Client: What chemical problem does this site on the Actinomycetes YjbR protein pose for a 64-residue minibinder?

Target: MATWADVERIALGLPETEPTTAWGRPAFGVRGAWFVLDRAPRPDAVDEDGERLTGLVVLYVEDEEAKLRLAADDSGHFLTTPHFARSRMILVRLAQIPVDELAEVMVESWLVRAPKTLARHYLASVEGNR

Starting binder: MPRLPEPSLYRTGPYRYPSEDDYLIAQAIKLVRAERRRARRAGEPFDFRDYLRALWVEKGLLDQ

Computed backbone of the complex, before any changes:
Amino acid sequence: MATWADVERIALGLPETEPTTAWGRPAFGVRGAWFVLDRAPRPDAVDEDGERLTGLVVLYVEDEEAKLRLAADDSGHFLTTPHFARSRMILVRLAQIPVDELAEVMVESWLVRAPKTLARHYLASVEGNR
Amino acid sequence: MPRLPEPSLYRTGPYRYPSEDDYLIAQAIKLVRAERRRARRAGEPFDFRDYLRALWVEKGLLDQ
Repeated sequence: MATWADVERIALGLPETEPTTAWGRPAFGVRGAWFVLDRAPRPDAVDEDGERLTGLVVLYVEDEEAKLRLAADDSGHFLTTPHFARSRMILVRLAQIPVDELAEVMVESWLVRAPKTLARHYLASVEGNR
Repeated sequence: MPRLPEPSLYRTGPYRYPSEDDYLIAQAIKLVRAERRRARRAGEPFDFRDYLRALWVEKGLLDQ
């Protein structure tokens, strides 16, 4: 459903967001804090046949409760692994998430990571984020 | 009146938020997700950005 090109388009529409690199992979960050990352296929994230999942991105959520709730969602859009235990990071399957939902969760991740004065300004904007 | 020890003033379950701003942002995100779920279930349109902005403008009136 969604692709990395959608991630790029959405990220570049967010205030003070620019391309960066994290964990040796493409990412987008706001004032030095990445909030979306193209995750390499790894053995801890596999499908029902044991094949490594591709097209994964890493996003932040506001707390571990949110991570667990999203990972348990019937949609199957979100997952977590032991590598992300005790973190506020969650994995998203781009091929399964609608682009409009991707845009929403990316704004949420951006809000978690951005400097709080910038986040307040974004939320208070009369024009909204265009 | 008892006061909560720092940094435990801002909690959701076992998680402690580092600041009031982090807590308020987290609560706004949780409200947005709940409303999106309700609107989707009801077959209604949902404007994510307008809803977030309205929540934030109202935060001082609602003691979140």

Consultant: The site mixes acidic side chains with hydrophobic and basic ones, and covering a charge is costly unless it finds a partner. The binder meets it with two helices and nearby loops. Every structure and binding verdict here comes from computation, not measurement.

Client: What about Arg40Thr in helix 1 with Arg49Lys in helix 2?

Consultant: Predicted binding is about the same, so the start remains the working design. Thr40 gives up only a marginal contact with target Glu101. Lys49 replaces a hydrogen bond to target Tyr122 with packing there and on Val126, perhaps an even trade.

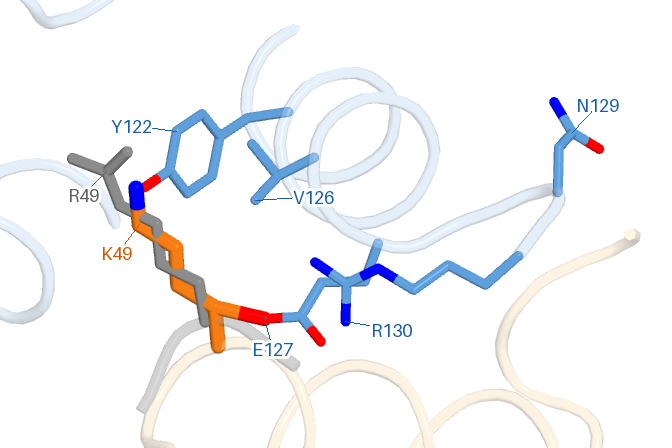
Arg49Lys is shown near target Tyr122 and Val126, with the old side chain gray, the new orange and target residues blue. Dashes in these pictures mark polar contacts in a single prediction; the text follows the consensus of the predictions, so the two can differ.

Client: And Tyr17Arg in the leading loop with Arg33Tyr in helix 1?

Consultant: Predicted binding is far weaker. Tyr17 normally hydrogen-bonds to target Asp63, while Arg33 forms salt bridges with target Glu62 and Glu108. Losing these may be the cost, but this candidate cannot be placed reliably.

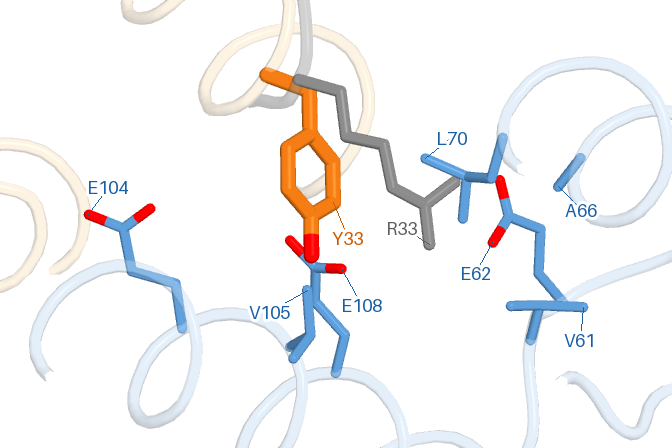
Arg33Tyr is laid onto the earlier pose beside target Glu62, Leu70 and Glu108.

Client: Lys30Arg and Arg33Val, both in helix 1?

Consultant: Predicted affinity decreases, and the pose is uncertain. Arginine keeps the charge that Lys30 offers target Glu62, Asp63 and Glu65, so uncharged Val33 is the likelier cause.

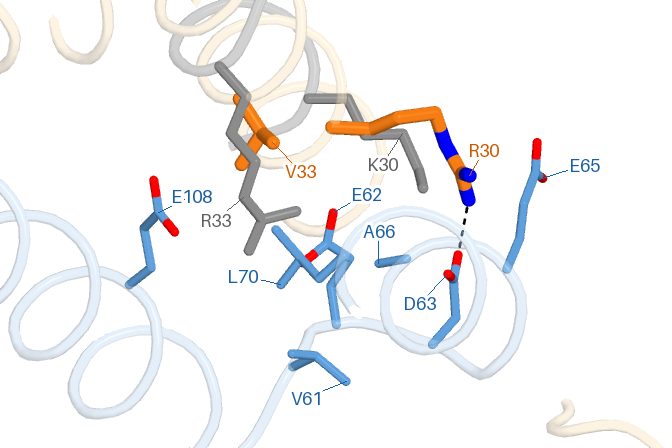
Lys30Arg and Arg33Val appear with target Glu62, Asp63, Glu65 and Glu108.

Client: Ala26Ile in helix 1 with Phe48Ile in helix 2?

Consultant: The predicted effect is neutral. Ile26 still meets target Glu62, and Ile48 covers target Glu104, Val107 and Glu108 as phenylalanine does, suggesting that this packing needs no ring.

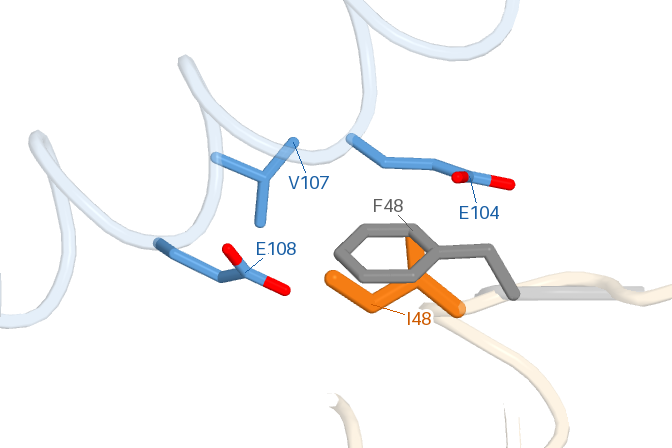
Phe48Ile is drawn with target Glu104, Val107 and Glu108.

Client: Asp22Glu and Arg33Lys, along helix 1?

Consultant: Predicted affinity holds steady. Glu22 loses the salt bridge to target Lys116. Lys33 still pairs with target Glu62 and rests against Glu108, so retaining positive charge may be enough there.

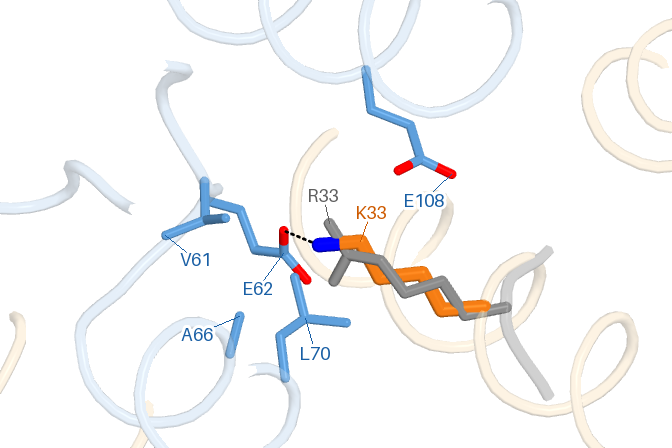
Arg33Lys appears with target Glu62 and Glu108.

Client: Asp50Ala in helix 2 with Leu61Gly in the tail?

Consultant: Predicted binding is stronger, and this becomes the working design. Neither position holds a lasting target contact before or after, so there is no direct explanation. Elsewhere, binder Arg40 gains salt bridges to target Glu101 and Glu104.

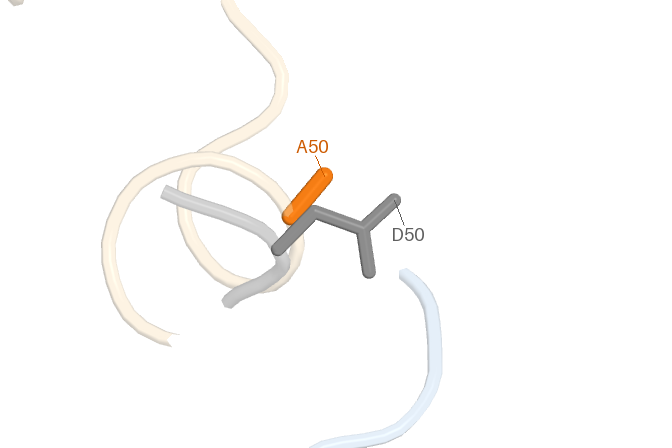
Asp50Ala is shown with no target residue near enough to draw.

Client: What do Asp22Trp and Lys30His do?

Consultant: Predicted binding hardly changes. Both positions give up their salt bridges: Trp22 leans on target Val112, and His30 only grazes target Glu62. Those bridges appear dispensable in this combination.

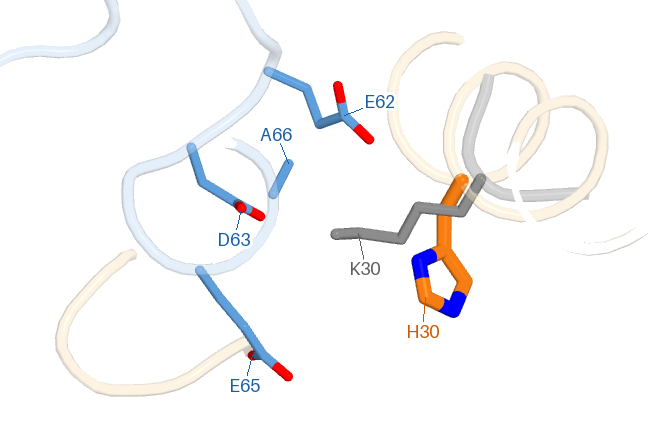
Lys30His is drawn with target Glu62, Asp63 and Glu65.

Client: Tyr15Phe and Tyr17Ala in the leading loop?

Consultant: The calculation disfavors them. Tyr15's packing against target Asp63 and Glu64 disappears, as does Tyr17's hydrogen bond to target Asp63. The binder shifts, suggesting that this loop helps position it.

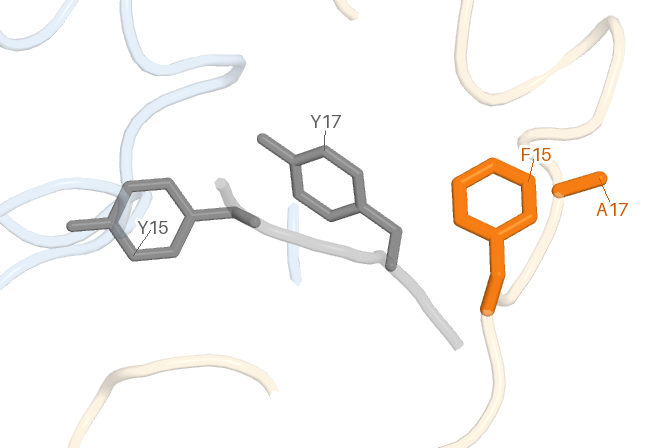
Tyr15Phe and Tyr17Ala are shown with the old binder laid onto the new pose and no target residue close enough to draw.

Client: Arg49Phe and Trp56Ile in helix 2?

Consultant: Predicted affinity is similar. Phe49 loses the hydrogen bond to target Tyr122 but lies against it, Val107 and Val126. Ile56 retains packing on target Leu123, so hydrophobic replacements seem tolerable here.

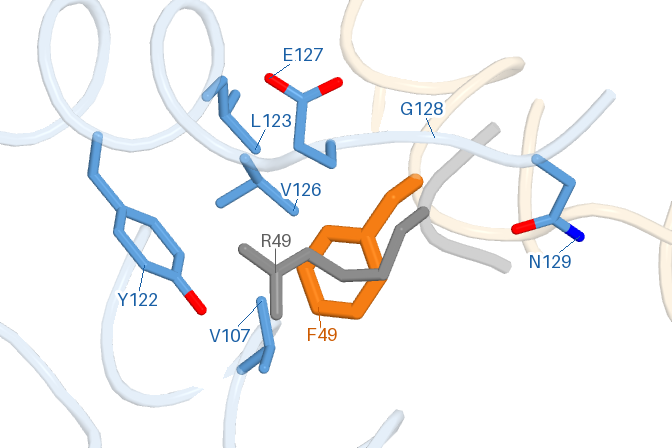
Arg49Phe appears with target Val107, Tyr122 and Val126.

Client: Asp47Ser, between the helices, with Arg49Ser?

Consultant: The predicted effect is negative. Position 47 has no stable partner either way. Ser49 loses arginine's contacts with target Tyr122 and Gly128 and just brushes Val126, probably because it is too short.

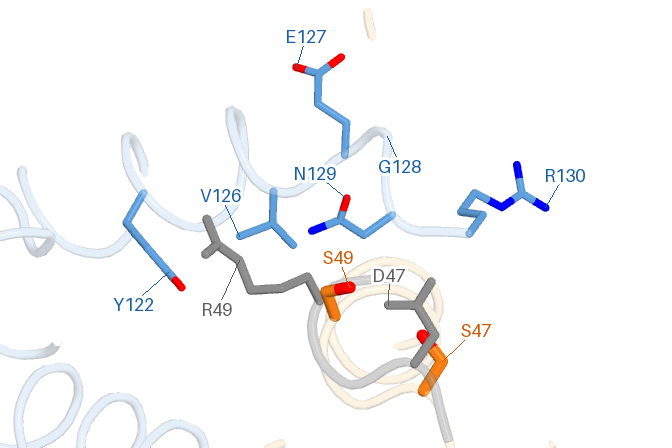
Arg49Ser and Asp47Ser are drawn with target Tyr122, Val126 and Gly128.

Client: Thr12Tyr in the leading loop with Phe48Tyr?

Consultant: Predicted affinity increases, and both swaps join the working design. Tyr12 settles against target Glu65, which threonine scarcely reaches. Tyr48 keeps a ring while adding hydrogen bonds to target Glu108 and the Glu104 backbone. Either swap could be responsible.

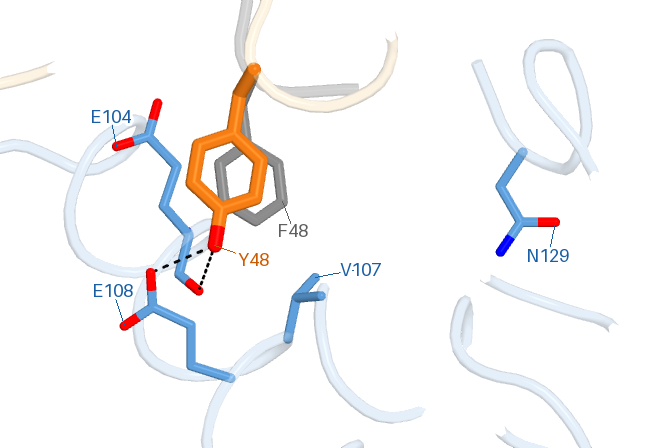
Phe48Tyr appears with target Glu104, Val107 and Glu108.

Client: How about Ala26Arg with Arg33Met?

Consultant: Predicted affinity decreases sharply, in a different pose. Arg26 reaches target Lys116 and the backbone of Leu111 and Ala114. Met33 lies against target Val107, Glu108 and Leu111, but cannot make arginine's salt bridges, a plausible loss on acidic ground.

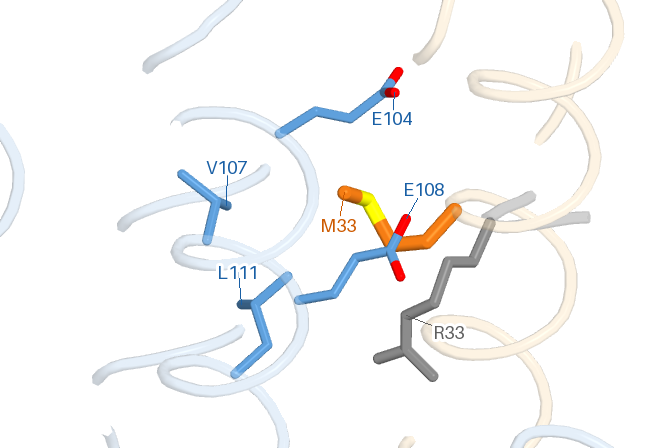
Arg33Met is shown near target Val107, Glu108 and Leu111, with the old binder laid onto the new pose.

Client: Arg33His with Gly61Tyr?

Consultant: This candidate is strongly disfavored by the calculation. His33, mostly uncharged, exchanges the salt bridges for hydrogen bonds to target Arg69 and Glu108, and binder Lys30 sits near that arginine's like charge. Tyr61's backbone hydrogen bond to target Arg120 apparently cannot compensate.

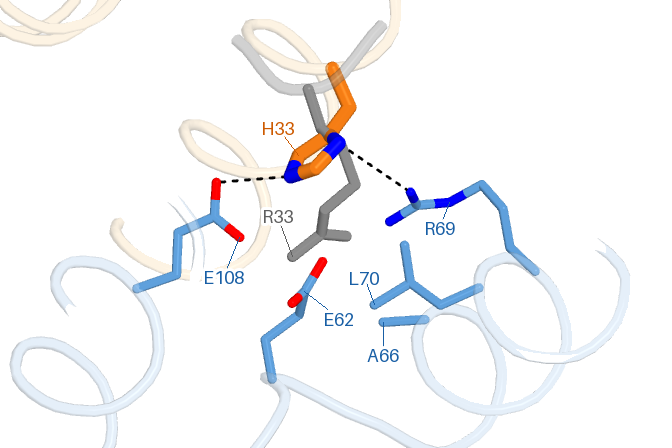
Arg33His is drawn with target Glu62, Arg69 and Glu108.

Client: Arg37His in helix 1 with Tyr48Lys?

Consultant: Predicted binding is weaker. His37 drops the salt bridge to target Asp73. Lys48 pairs with target Glu104 but sacrifices tyrosine's hydrogen bonds, and either loss may outweigh that gain.

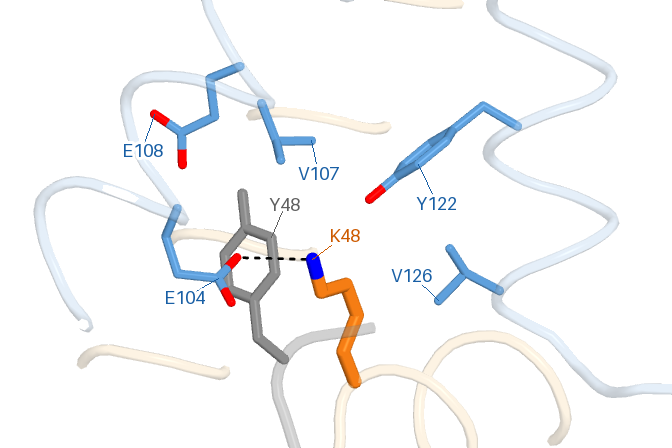
Tyr48Lys appears with target Glu104, Glu108 and Val126.

Client: Trp56Phe and Glu58Asp in helix 2?

Consultant: Their predicted effect is negative. Phe56 touches target Arg120 and Leu123 just as tryptophan does, and position 58 has no steady partner in either form. The contacts leave this unexplained.

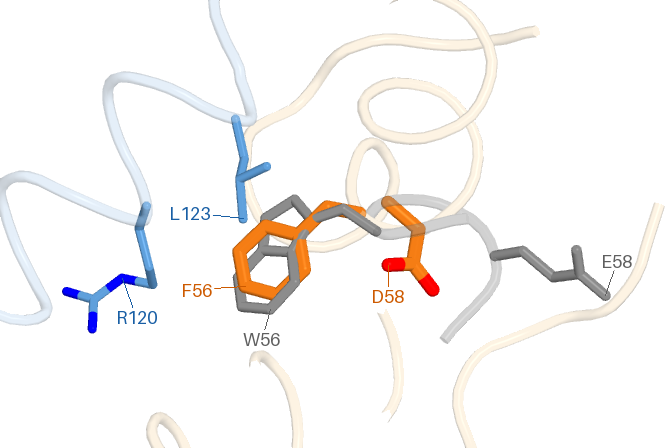
Trp56Phe and Glu58Asp are drawn with target Arg120 and Leu123.

Client: Arg49Tyr with Gly61Leu?

Consultant: The calculation favors this candidate, making it the working design. Tyr49 trades hydrogen bonds with target Tyr122 for packing on Val107, Val126 and Gly128, a nonpolar patch that plausibly suits a ring. The restored Leu61 adds a backbone hydrogen bond to target Arg120, so neither swap gets sole credit.

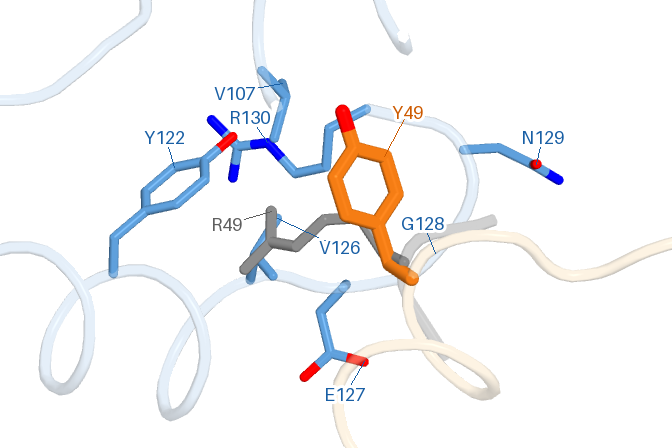
Arg49Tyr appears with target Val107, Tyr122, Val126 and Gly128.

Client: Ile29Thr in helix 1 with Leu52Gln in helix 2?

Consultant: Predicted binding stays level. Thr29 preserves packing on target Glu62 and Glu108, and Gln52 on target Leu123, so both positions seem to accept some polarity.

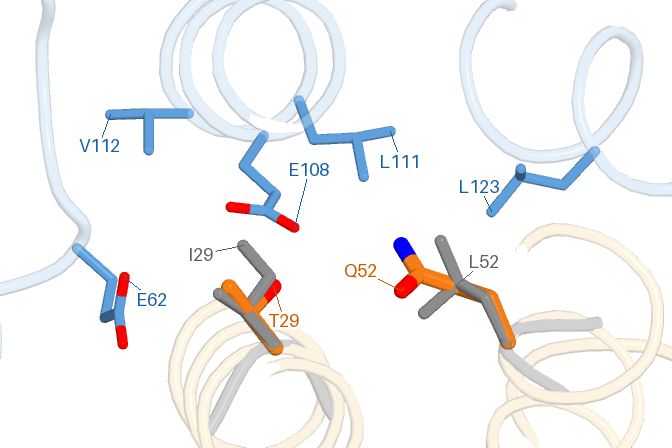
Ile29Thr and Leu52Gln are drawn with target Glu62, Glu108 and Leu123.

Client: Tyr48His with Trp56Phe?

Consultant: The calculation shows no clear preference. His48 keeps the hydrogen bond to target Glu108. Trp56 spans target Leu111, Ala119, Arg120 and Leu123, while Phe56 retains only the last. New packing elsewhere, including binder Ile29 on target Leu111, may compensate.

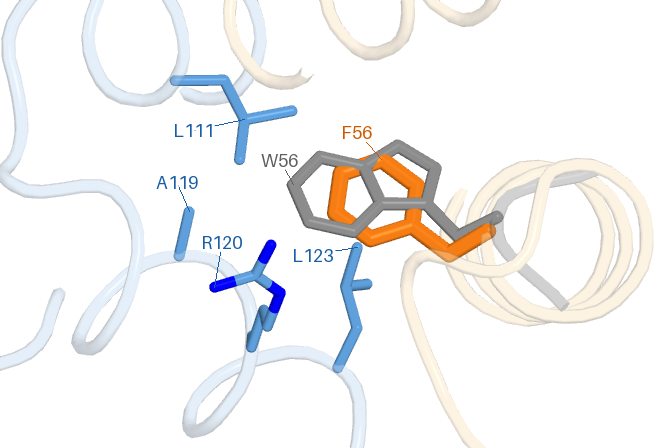
Trp56Phe appears with target Leu111, Ala119, Arg120 and Leu123.

Client: Trp56Asp with Leu62Gly in the tail?

Consultant: Predicted binding is much weaker. Asp56 loses tryptophan's whole patch, and Gly62 no longer covers target Arg120, Leu123 and Ala124. A carboxylate and a glycine probably offer too little nonpolar surface.

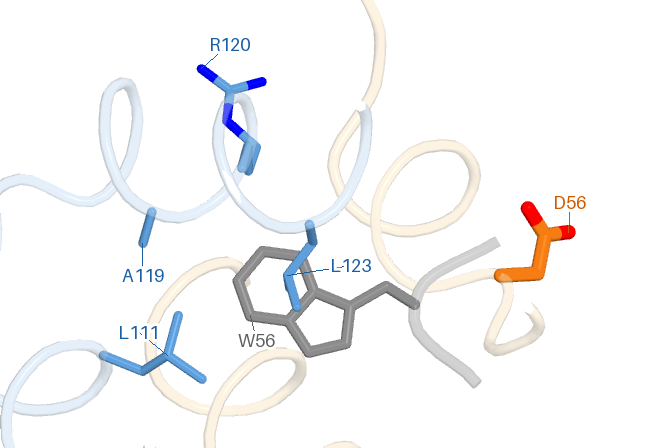
Trp56Asp is drawn with target Leu111, Ala119, Arg120 and Leu123.

Client: Which design ranks highest overall?

Consultant: The one carrying Thr12Tyr, Phe48Tyr, Arg49Tyr and Asp50Ala, with position 61 back to leucine. Its predicted binding is far stronger than the start's.

Its sequence: MPRLPEPSLYRYGPYRYPSEDDYLIAQAIKLVRAERRRARRAGEPFDYYAYLRALWVEKGLLDQ

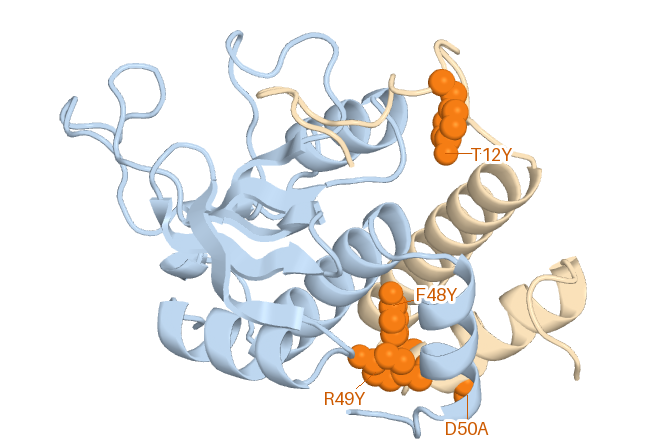
The whole complex shows the target pale blue, the binder pale orange and side chains differing from the start as orange spheres.

Client: So what does this target want from a binder?

Consultant: The predictions favor a positive face on helix 1, with Lys30, Arg33, Arg36, Arg37 and Arg40 meeting the target's carboxylates. Position 33 has the clearest pattern: among its replacements, only the candidate with lysine holds level.

On helix 2, they favor a hydrogen-bonding ring at 48 facing target Glu108, and a large side chain such as tyrosine at 49 near target Val107 and Val126. Binder Trp56 and the tail's Leu62 supply hydrophobic bulk around target Leu123, while loop tyrosines meet the region around target Asp63.

They disfavor candidates that neutralize binder position 33, shrink 49 to serine, replace both Tyr15 and Tyr17, or strip the bulk from 56 and 62. Because the swaps come in pairs, each single-position preference remains an inference.